Reading an antibody interface with a RelE/StbE toxin

The starting design is an antibody Fv modelled against a bacterial type II toxin-antitoxin mRNA interferase toxin of the RelE/StbE family.

Target: MVLFLTKTFQKNFQKLPKNIQTKVENSLRKIHLNPYTGKKLLGELEGEFSFRLGKYRIIYFIYREKNIWIETVRHRKDVYKKK

Starting design: VH: QVQLQQSGPGLVKPSGTLSLTCAVSGASVSGFGFYSWVRQSPGRGLEWIGGIYQFGATDYSPSLKSRVTMSVDQPKNQFSLHLTSVTAADTAVYYCARRKYDDSYWGQGTLVTVSS VL: DIQLTQSPSSLSVSVGDRVTITCRASQAIRNFLAWYQQKPGKAPKLLLYAASNLQSGVPSRFSGSGSGTDFTLTISSLQPEDFATYYCQHLSSGSFFGGGTKVEIK

Predicted complex (target, then binder):
Amino acid sequence: MVLFLTKTFQKNFQKLPKNIQTKVENSLRKIHLNPYTGKKLLGELEGEFSFRLGKYRIIYFIYREKNIWIETVRHRKDVYKKK
Amino acid sequence: QVQLQQSGPGLVKPSGTLSLTCAVSGASVSGFGFYSWVRQSPGRGLEWIGGIYQFGATDYSPSLKSRVTMSVDQPKNQFSLHLTSVTAADTAVYYCARRKYDDSYWGQGTLVTVSS
Amino acid sequence: DIQLTQSPSSLSVSVGDRVTITCRASQAIRNFLAWYQQKPGKAPKLLLYAASNLQSGVPSRFSGSGSGTDFTLTISSLQPEDFATYYCQHLSSGSFFGGGTKVEIK
């Protein structure tokens, strides 16, 4: 099981305060150990997962059973907004 | 800017171990991105050897898996390739590379010759 | 494992020609495909990522298309500096390359 970070995730991660960045990194370790620990999303986000970190959400999907793609990290009030 | 500098011997005896190191500057070896080794035999195409991913996960080419290991030295900001039981078929130019989703950085290449 | 089959293995072409190179994956890989250019004695250079996105600094005459299993690299009007070998690569934990396509002067 290997973890990949998207461009969108990296951009959003860099904007976070450093203490939140550390918590996000720890959350990525948990997702890496068990990708099914996040909540499976439905509707237009079907096939994606959401990992809760306080006010933030990490959105990811599993590619070919062995790869985890981390799509973004956002404040929970922004996760369902159109970009 | 990210730079990759390779080091290691260019000559290895048959049945010996090929060992190469890639020093990374401008990015952390434990940061975002994935680090890989690729080789190219003279006049042939690119062959992926293996990769090092987030949190120390490794994956190796199935044809080389029994003979290859990769490691990270975080204090030195380096990653390494070890390929055991080499034969003349392992003679190639070896590249280290750093790949992010939208960019790619490569070392200068090291010709490694396996000869008795 | 995903196999990538490039075709043709080589092309003889003239400056100004439209060049089309294909890469076929043995299984669907969405758009997780990159294209590289390699000149003799040099490391490969990334041209396109995610099948169709141009890397910074790559001329607009290069384009990519496809998703799933069939992918195409197109050079709309070949320039003298475009004579090189081109490789596709699947972006996953097994980062395999296609066999390459050598583009040569006619």

Numbering is sequential along each chain, with HC marking the heavy chain and LC the light. All structures and binding outcomes here are computed, and none has been checked by experiment.

HC F32 and F55 rest against the target's helices, while HC F34 and Y53 cover target F4 on a strand. CDR-H3 reaches target K7, Q10 and W69. The light chain lies across target F61, Y63 and W69 and hydrogen-bonds to Y63, R64 and N67. Each candidate is made from, and compared with, the best design so far, called the template.

1. Problem: What follows from HC F32L in CDR-H1 together with LC R30Y in CDR-L1? Solution: The modelled interaction gets much weaker, with no reliable pose. In the template, HC F32 nestles among target L5, F9, Q10 and F13, and LC R30 lies against target F61 and Y63. Leucine may underfill the first site, or tyrosine may fit the second poorly.

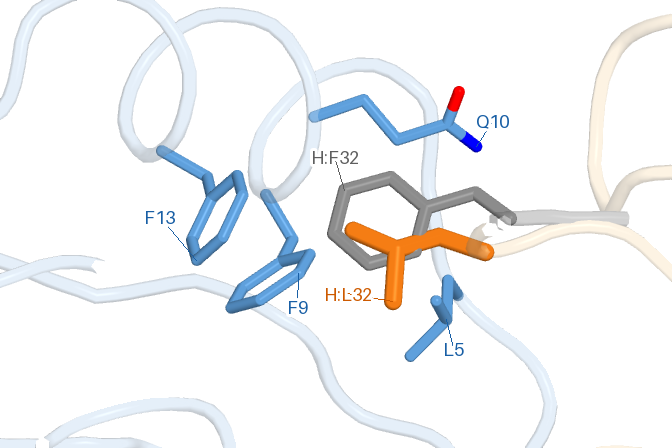
HC F32L beside target L5, F9, Q10 and F13, with the old side chain gray, the new one orange and target residues blue. Only one of the repeated predictions is pictured each time, with dashes for its possible hydrogen bonds; the discussion ignores those that don't recur across predictions.

2. Problem: How does HC F55L in CDR-H2 fare alongside LC A28G in CDR-L1? Solution: This candidate is expected to be a weaker binder, and its placement is uncertain. HC F55 covers target L28, R29 and H32, whereas LC A28 only grazes target Y63 and R64. Losing the broad ring could matter, as could glycine's flexibility.

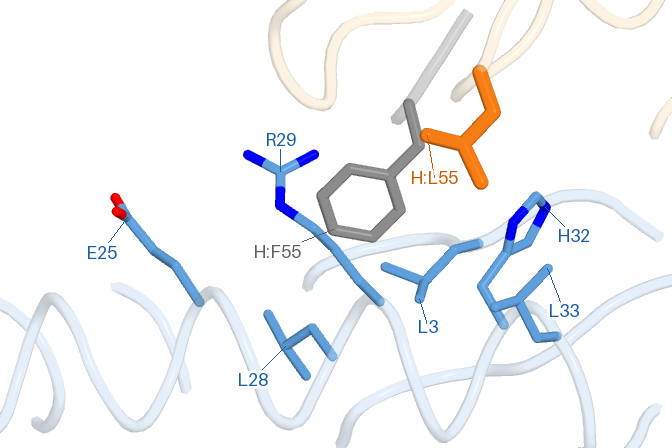
HC F55L with target L3, E25, L28, R29, H32 and L33.

3. Problem: What happens with HC K100Q in CDR-H3 and LC S95A in CDR-L3? Solution: Predicted binding falls sharply, and no dependable pose emerges. HC K100 hydrogen-bonds to target Q10 in the template, while LC S95 has no lasting target contact. Glutamine can also form hydrogen bonds, so these contacts do not readily explain the drop.

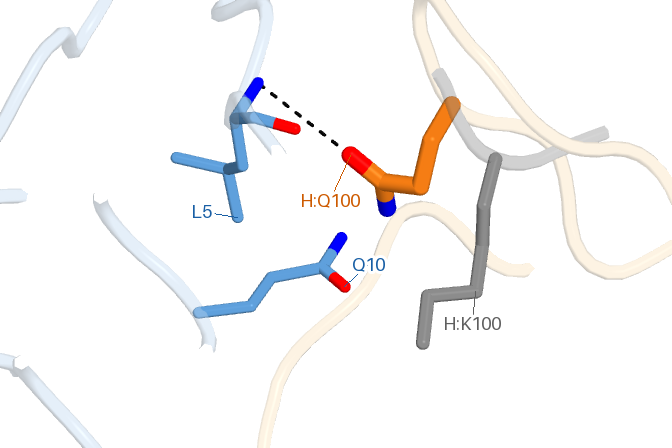
HC K100Q near target L5 and Q10.

4. Problem: What is the effect of HC F34W in CDR-H1 with LC F32R in CDR-L1? Solution: The modelled interaction gets stronger, and both replacements enter the template. HC W34 keeps the contact with target F4, offering a larger ring. LC R32 still lies against target F61, Y63 and W69 and adds a salt bridge to E71. HC Y101 also gains contact with target K7. Either replacement could account for the gain.

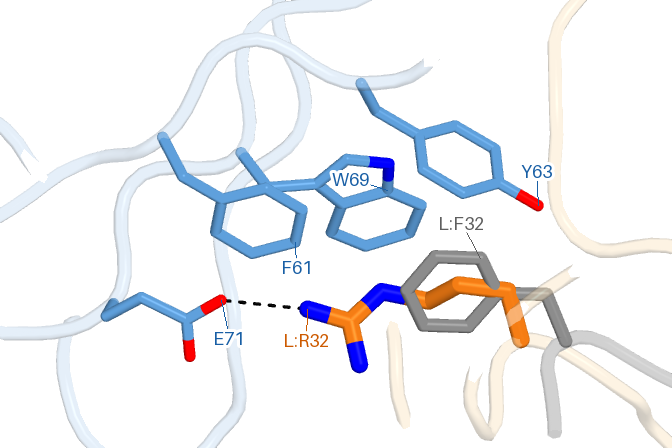
LC F32R with target F61, Y63, W69 and E71.

5. Problem: How do HC D102R in CDR-H3 and LC S92Y in CDR-L3 compare with the template? Solution: A far weaker binder is expected, with no trustworthy pose. HC D102 forms a salt bridge with target K7, which arginine would probably repel. LC S92 hydrogen-bonds to target N67, where tyrosine may be too bulky.

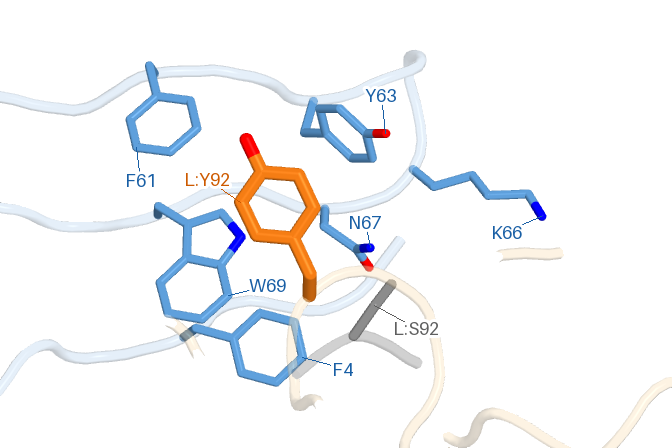
LC S92Y near target F4, F61, Y63, K66, N67 and W69.

6. Problem: What does HC K100D in CDR-H3 do alone? Solution: It strengthens the modelled interaction and joins the template. The hydrogen bond to target Q10 disappears, and aspartate makes no persistent target contact. HC Q54 gains target L5, while HC Y101 loses target K7. Negative charge may suit this lysine-rich target, though the contacts give no clear explanation. Losing the Q10 bond alone is therefore unlikely to explain candidate 3.

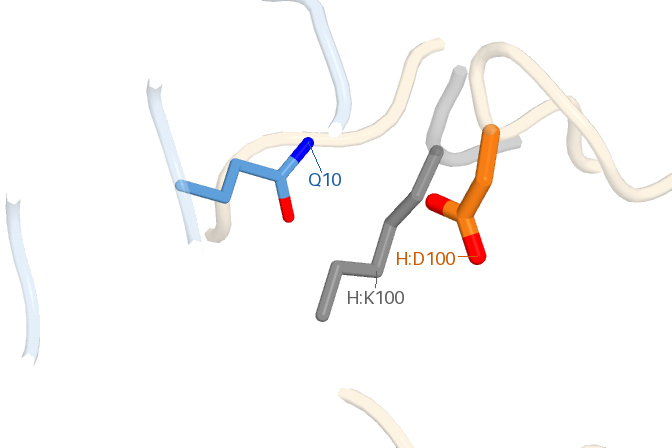
HC K100D near target Q10.

7. Problem: What comes of LC R32S in CDR-L1 combined with LC S92Y in CDR-L3? Solution: The modelled interaction is much weaker, and the pose is unresolved. Serine is probably too short to cover target F61, Y63 and W69 or reach E71 as LC R32 does. LC S92 only brushes target F4, Y63 and N67 in this template. Its tyrosine replacement is shared with candidate 5, making it suspect, though never isolated.

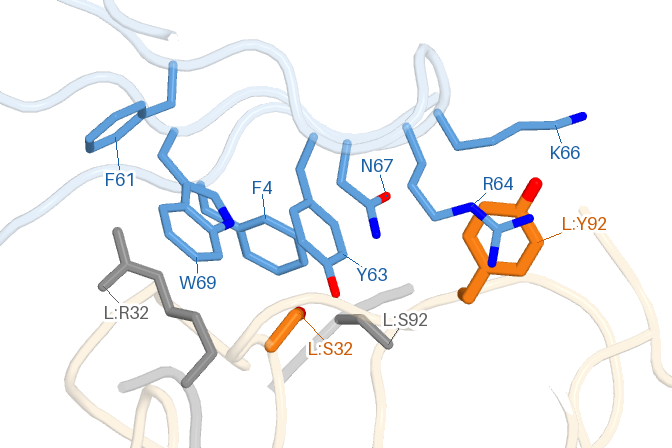
LC R32S and S92Y with target F4, F61, Y63, R64, K66, N67 and W69.

8. Problem: Where do HC Q54L in CDR-H2 and LC S93V in CDR-L3 leave the design? Solution: Predicted binding is essentially unchanged, so the template stays. HC L54 keeps target L3 but loses L5, and HC F55 picks up L3. LC V93 retains target V2 and the backbone hydrogen bond to N67, trading serine's side-chain bond to N67 for packing. Gains and losses may cancel.

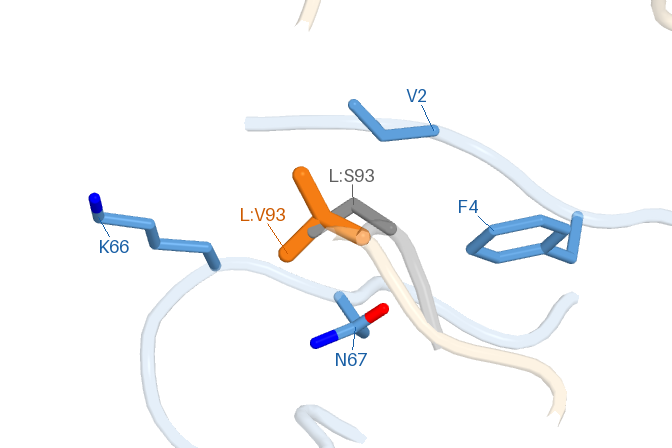
LC S93V with target V2, F4, K66 and N67.

9. Problem: What results from HC F55Y in CDR-H2 plus LC H90T in CDR-L3? Solution: The candidate is expected to bind far more weakly and cannot be placed reliably. Tyrosine adds a hydroxyl to the ring that covers target L28, R29 and H32. Threonine may be too short to reproduce LC H90's packing and hydrogen bond with target Y63. Either could be responsible.

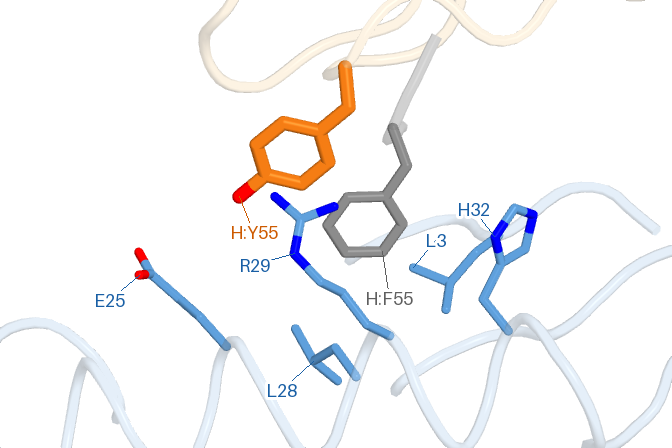
HC F55Y overlaid on the earlier design's pose, with target L3, E25, L28, R29 and H32.

10. Problem: How does the interface respond to HC F32W in CDR-H1 and HC Y53K in CDR-H2? Solution: The modelled interaction weakens greatly, leaving no credible pose. Tryptophan may overfill the helical site around target F9 and F13. Lysine replaces a ring resting on target V2 and F4, putting charge against a nonpolar patch.

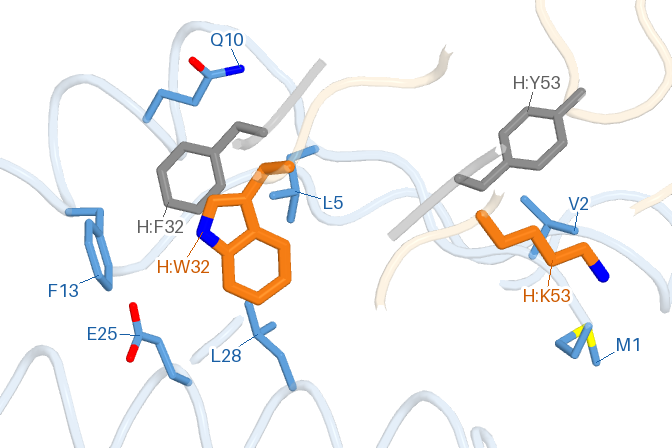
HC F32W and Y53K overlaid on the earlier design's pose, with target M1, V2, L5, Q10, F13, E25 and L28.

11. Problem: What about HC F32E in CDR-H1 with LC I29Y in CDR-L1? Solution: A much weaker binder is predicted, without a settled pose. Burying glutamate among target L5, F9 and F13 would probably be costly. LC I29 hydrogen-bonds to target Y63 through its backbone, which tyrosine could keep, although the added bulk might distort the loop.

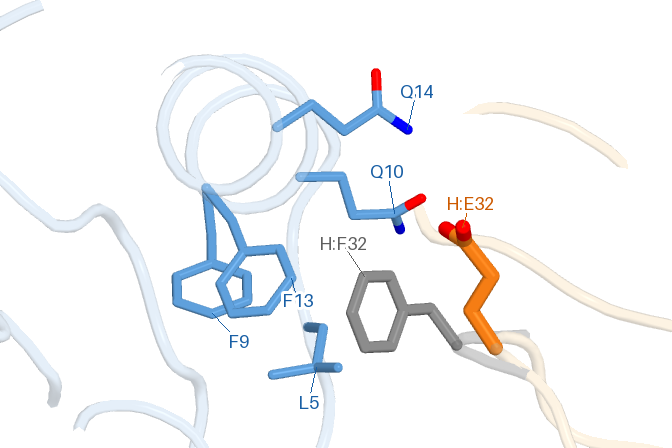
HC F32E overlaid on the earlier design's pose, with target L5, F9, Q10, F13 and Q14.

12. Problem: What does HC G33A in CDR-H1 do by itself? Solution: The modelled interaction gets much weaker. Neither glycine nor alanine contacts the target steadily. HC W34 gains packing with target L3 and N67 and a hydrogen bond to the L3 backbone, while HC Y53 loses target F4 and HC Q54 loses L5. The methyl group seems to act indirectly, rearranging neighbors in this template.

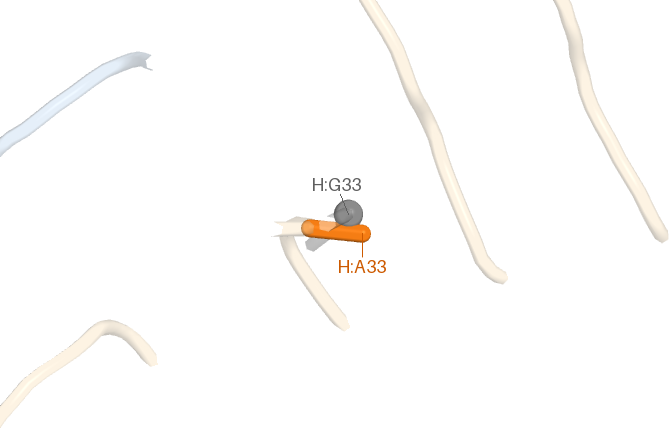
HC G33A, with no target residue close enough to draw.

13. Problem: How do HC F55L in CDR-H2 and LC S93E in CDR-L3 perform together? Solution: Expected binding drops steeply, and the pose is uncertain. As in candidate 2, leucine removes the ring from target L28, R29 and H32. Glutamate brings length and charge where LC S93 fits against target V2 and hydrogen-bonds to N67. Their shares cannot be separated.

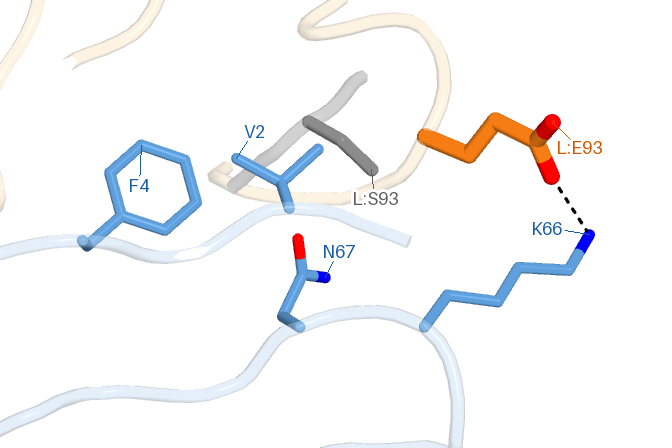
LC S93E near target V2, F4, K66 and N67.

14. Problem: What is the outcome of LC R32V in CDR-L1? Solution: This is expected to be a far weaker binder. Valine keeps target Y63 and W69 but loses F61 and the E71 salt bridge. LC S93 also loses target V2, and a new salt bridge from HC D103 to target K7 does not compensate. Valine appears too short to span the aromatic patch.

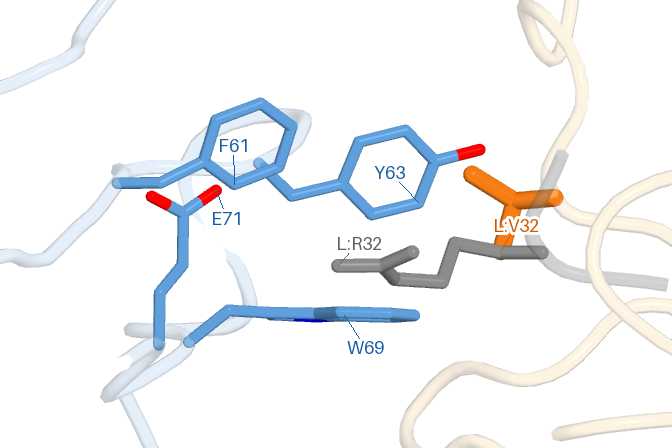
LC R32V with target F61, Y63, W69 and E71.

15. Problem: What follows from HC Q54L in CDR-H2 paired with LC R32F in CDR-L1? Solution: The modelled interaction gets stronger, and both replacements are carried forward. HC L54 gives up target L3 but keeps L5, a suitable nonpolar partner. The restored LC F32 covers target F61, Y63 and W69 without the E71 salt bridge, suggesting that coverage matters more than charge. Neither replacement is isolated, and HC Q54L also appears in the neutral candidate 8.

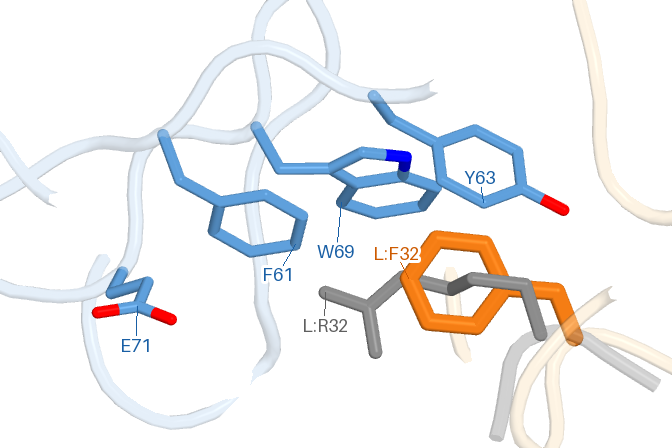
LC R32F with target F61, Y63, W69 and E71.

16. Problem: How does HC G33A in CDR-H1 behave on the current template? Solution: Predicted binding holds about level, and glycine stays. Again neither residue has a steady target contact, but this time the neighboring contacts persist. The contrast with candidate 12 suggests that tolerance depends on the rest of the design, which now carries HC L54 and LC F32.

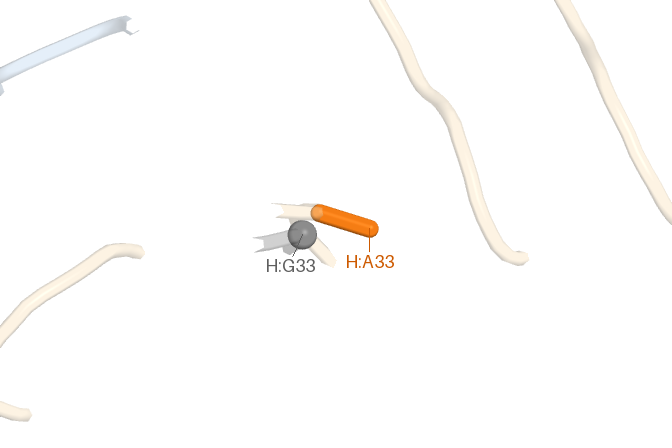
HC G33A, with no target residue near enough to be shown.

17. Problem: What do HC L54S in CDR-H2 and LC L91P in CDR-L3 bring? Solution: The modelled interaction becomes much weaker, and the pose shifts. Serine loses target L5 and proline loses target W69. HC F32 moves from target F9 and F13 to E25 and L28, HC Y53 loses F4, and HC W34 gains V2. The two leucines may help hold the pose, and proline may also bend its loop.

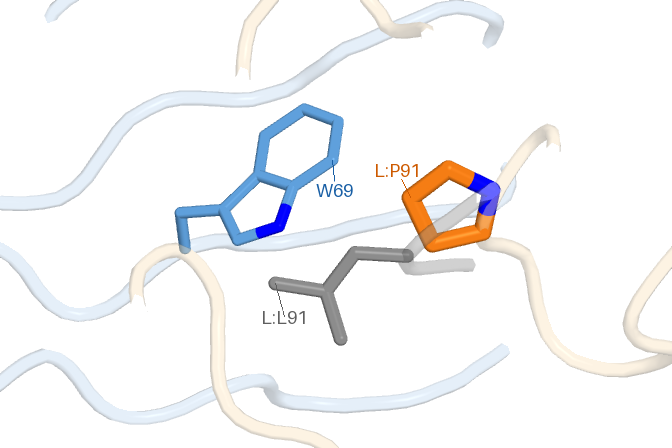
LC L91P beside target W69.

18. Problem: What happens with HC D59Q in CDR-H2 and LC Q27D in CDR-L1? Solution: Expected binding is about the same, and neither replacement is kept. HC residue 59 trades a salt bridge with target K66 for packing on V2. LC residue 27 turns a hydrogen bond with target R64 into a salt bridge, while LC S92 loses its bond to target N67. These exchanges may balance out.

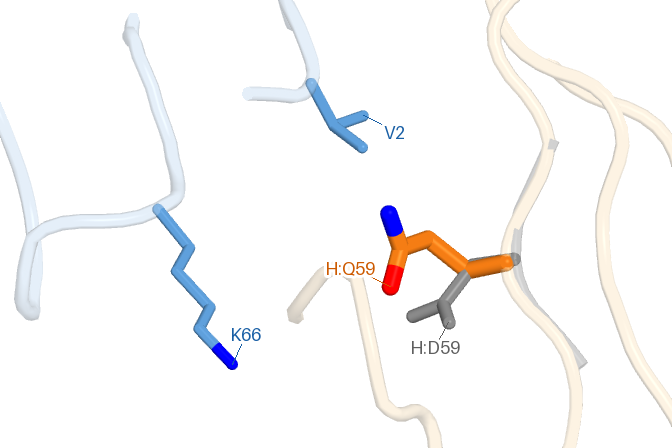
HC D59Q with target V2 and K66.

The best design is candidate 15, expected to be a far stronger binder than the start and modelled with a confident interface. It carries HC F34W, Q54L and K100D, with the light chain back at its starting sequence.

Final design: VH: QVQLQQSGPGLVKPSGTLSLTCAVSGASVSGFGWYSWVRQSPGRGLEWIGGIYLFGATDYSPSLKSRVTMSVDQPKNQFSLHLTSVTAADTAVYYCARRDYDDSYWGQGTLVTVSS VL: DIQLTQSPSSLSVSVGDRVTITCRASQAIRNFLAWYQQKPGKAPKLLLYAASNLQSGVPSRFSGSGSGTDFTLTISSLQPEDFATYYCQHLSSGSFFGGGTKVEIK

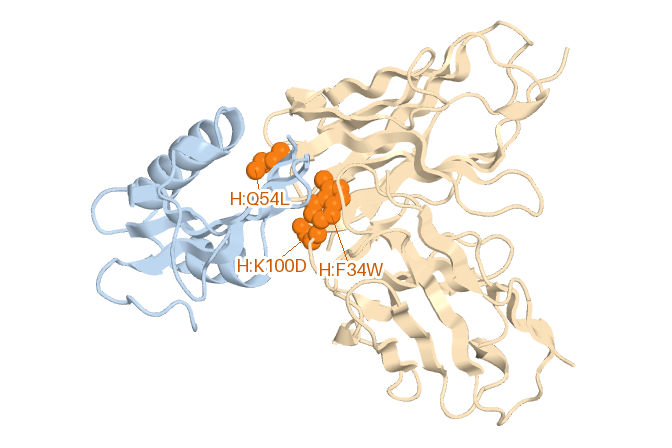
The final complex, with the target pale blue, the binder pale orange and side chains that differ from the start as orange spheres.

The predictions favor broad aromatic and nonpolar coverage of this target. The best design places HC F32 against target L5, F9 and F13, HC F55 against L28, R29 and H32, HC W34 and Y53 over F4, and HC L54 on L5. Target F61, Y63 and W69 suit a large side chain at LC 32, either phenylalanine or arginine, supported by LC R30, H90 and L91 and HC Y101.

Around this core, the models favor aspartate at HC 100 and retain HC D102 opposite target K7 and small serines at LC 92 and 93 beside N67. The polar partners of target R64 and K66 appear more adaptable. The clearest thing to avoid is a short side chain such as valine at LC 32, while alanine at HC 33 offers no predicted gain. Paired replacements also argue, less certainly, against changing HC F32 or F55, putting charge at HC 53, reversing the charge at HC 102, or introducing proline at LC 91 or tyrosine at LC 92.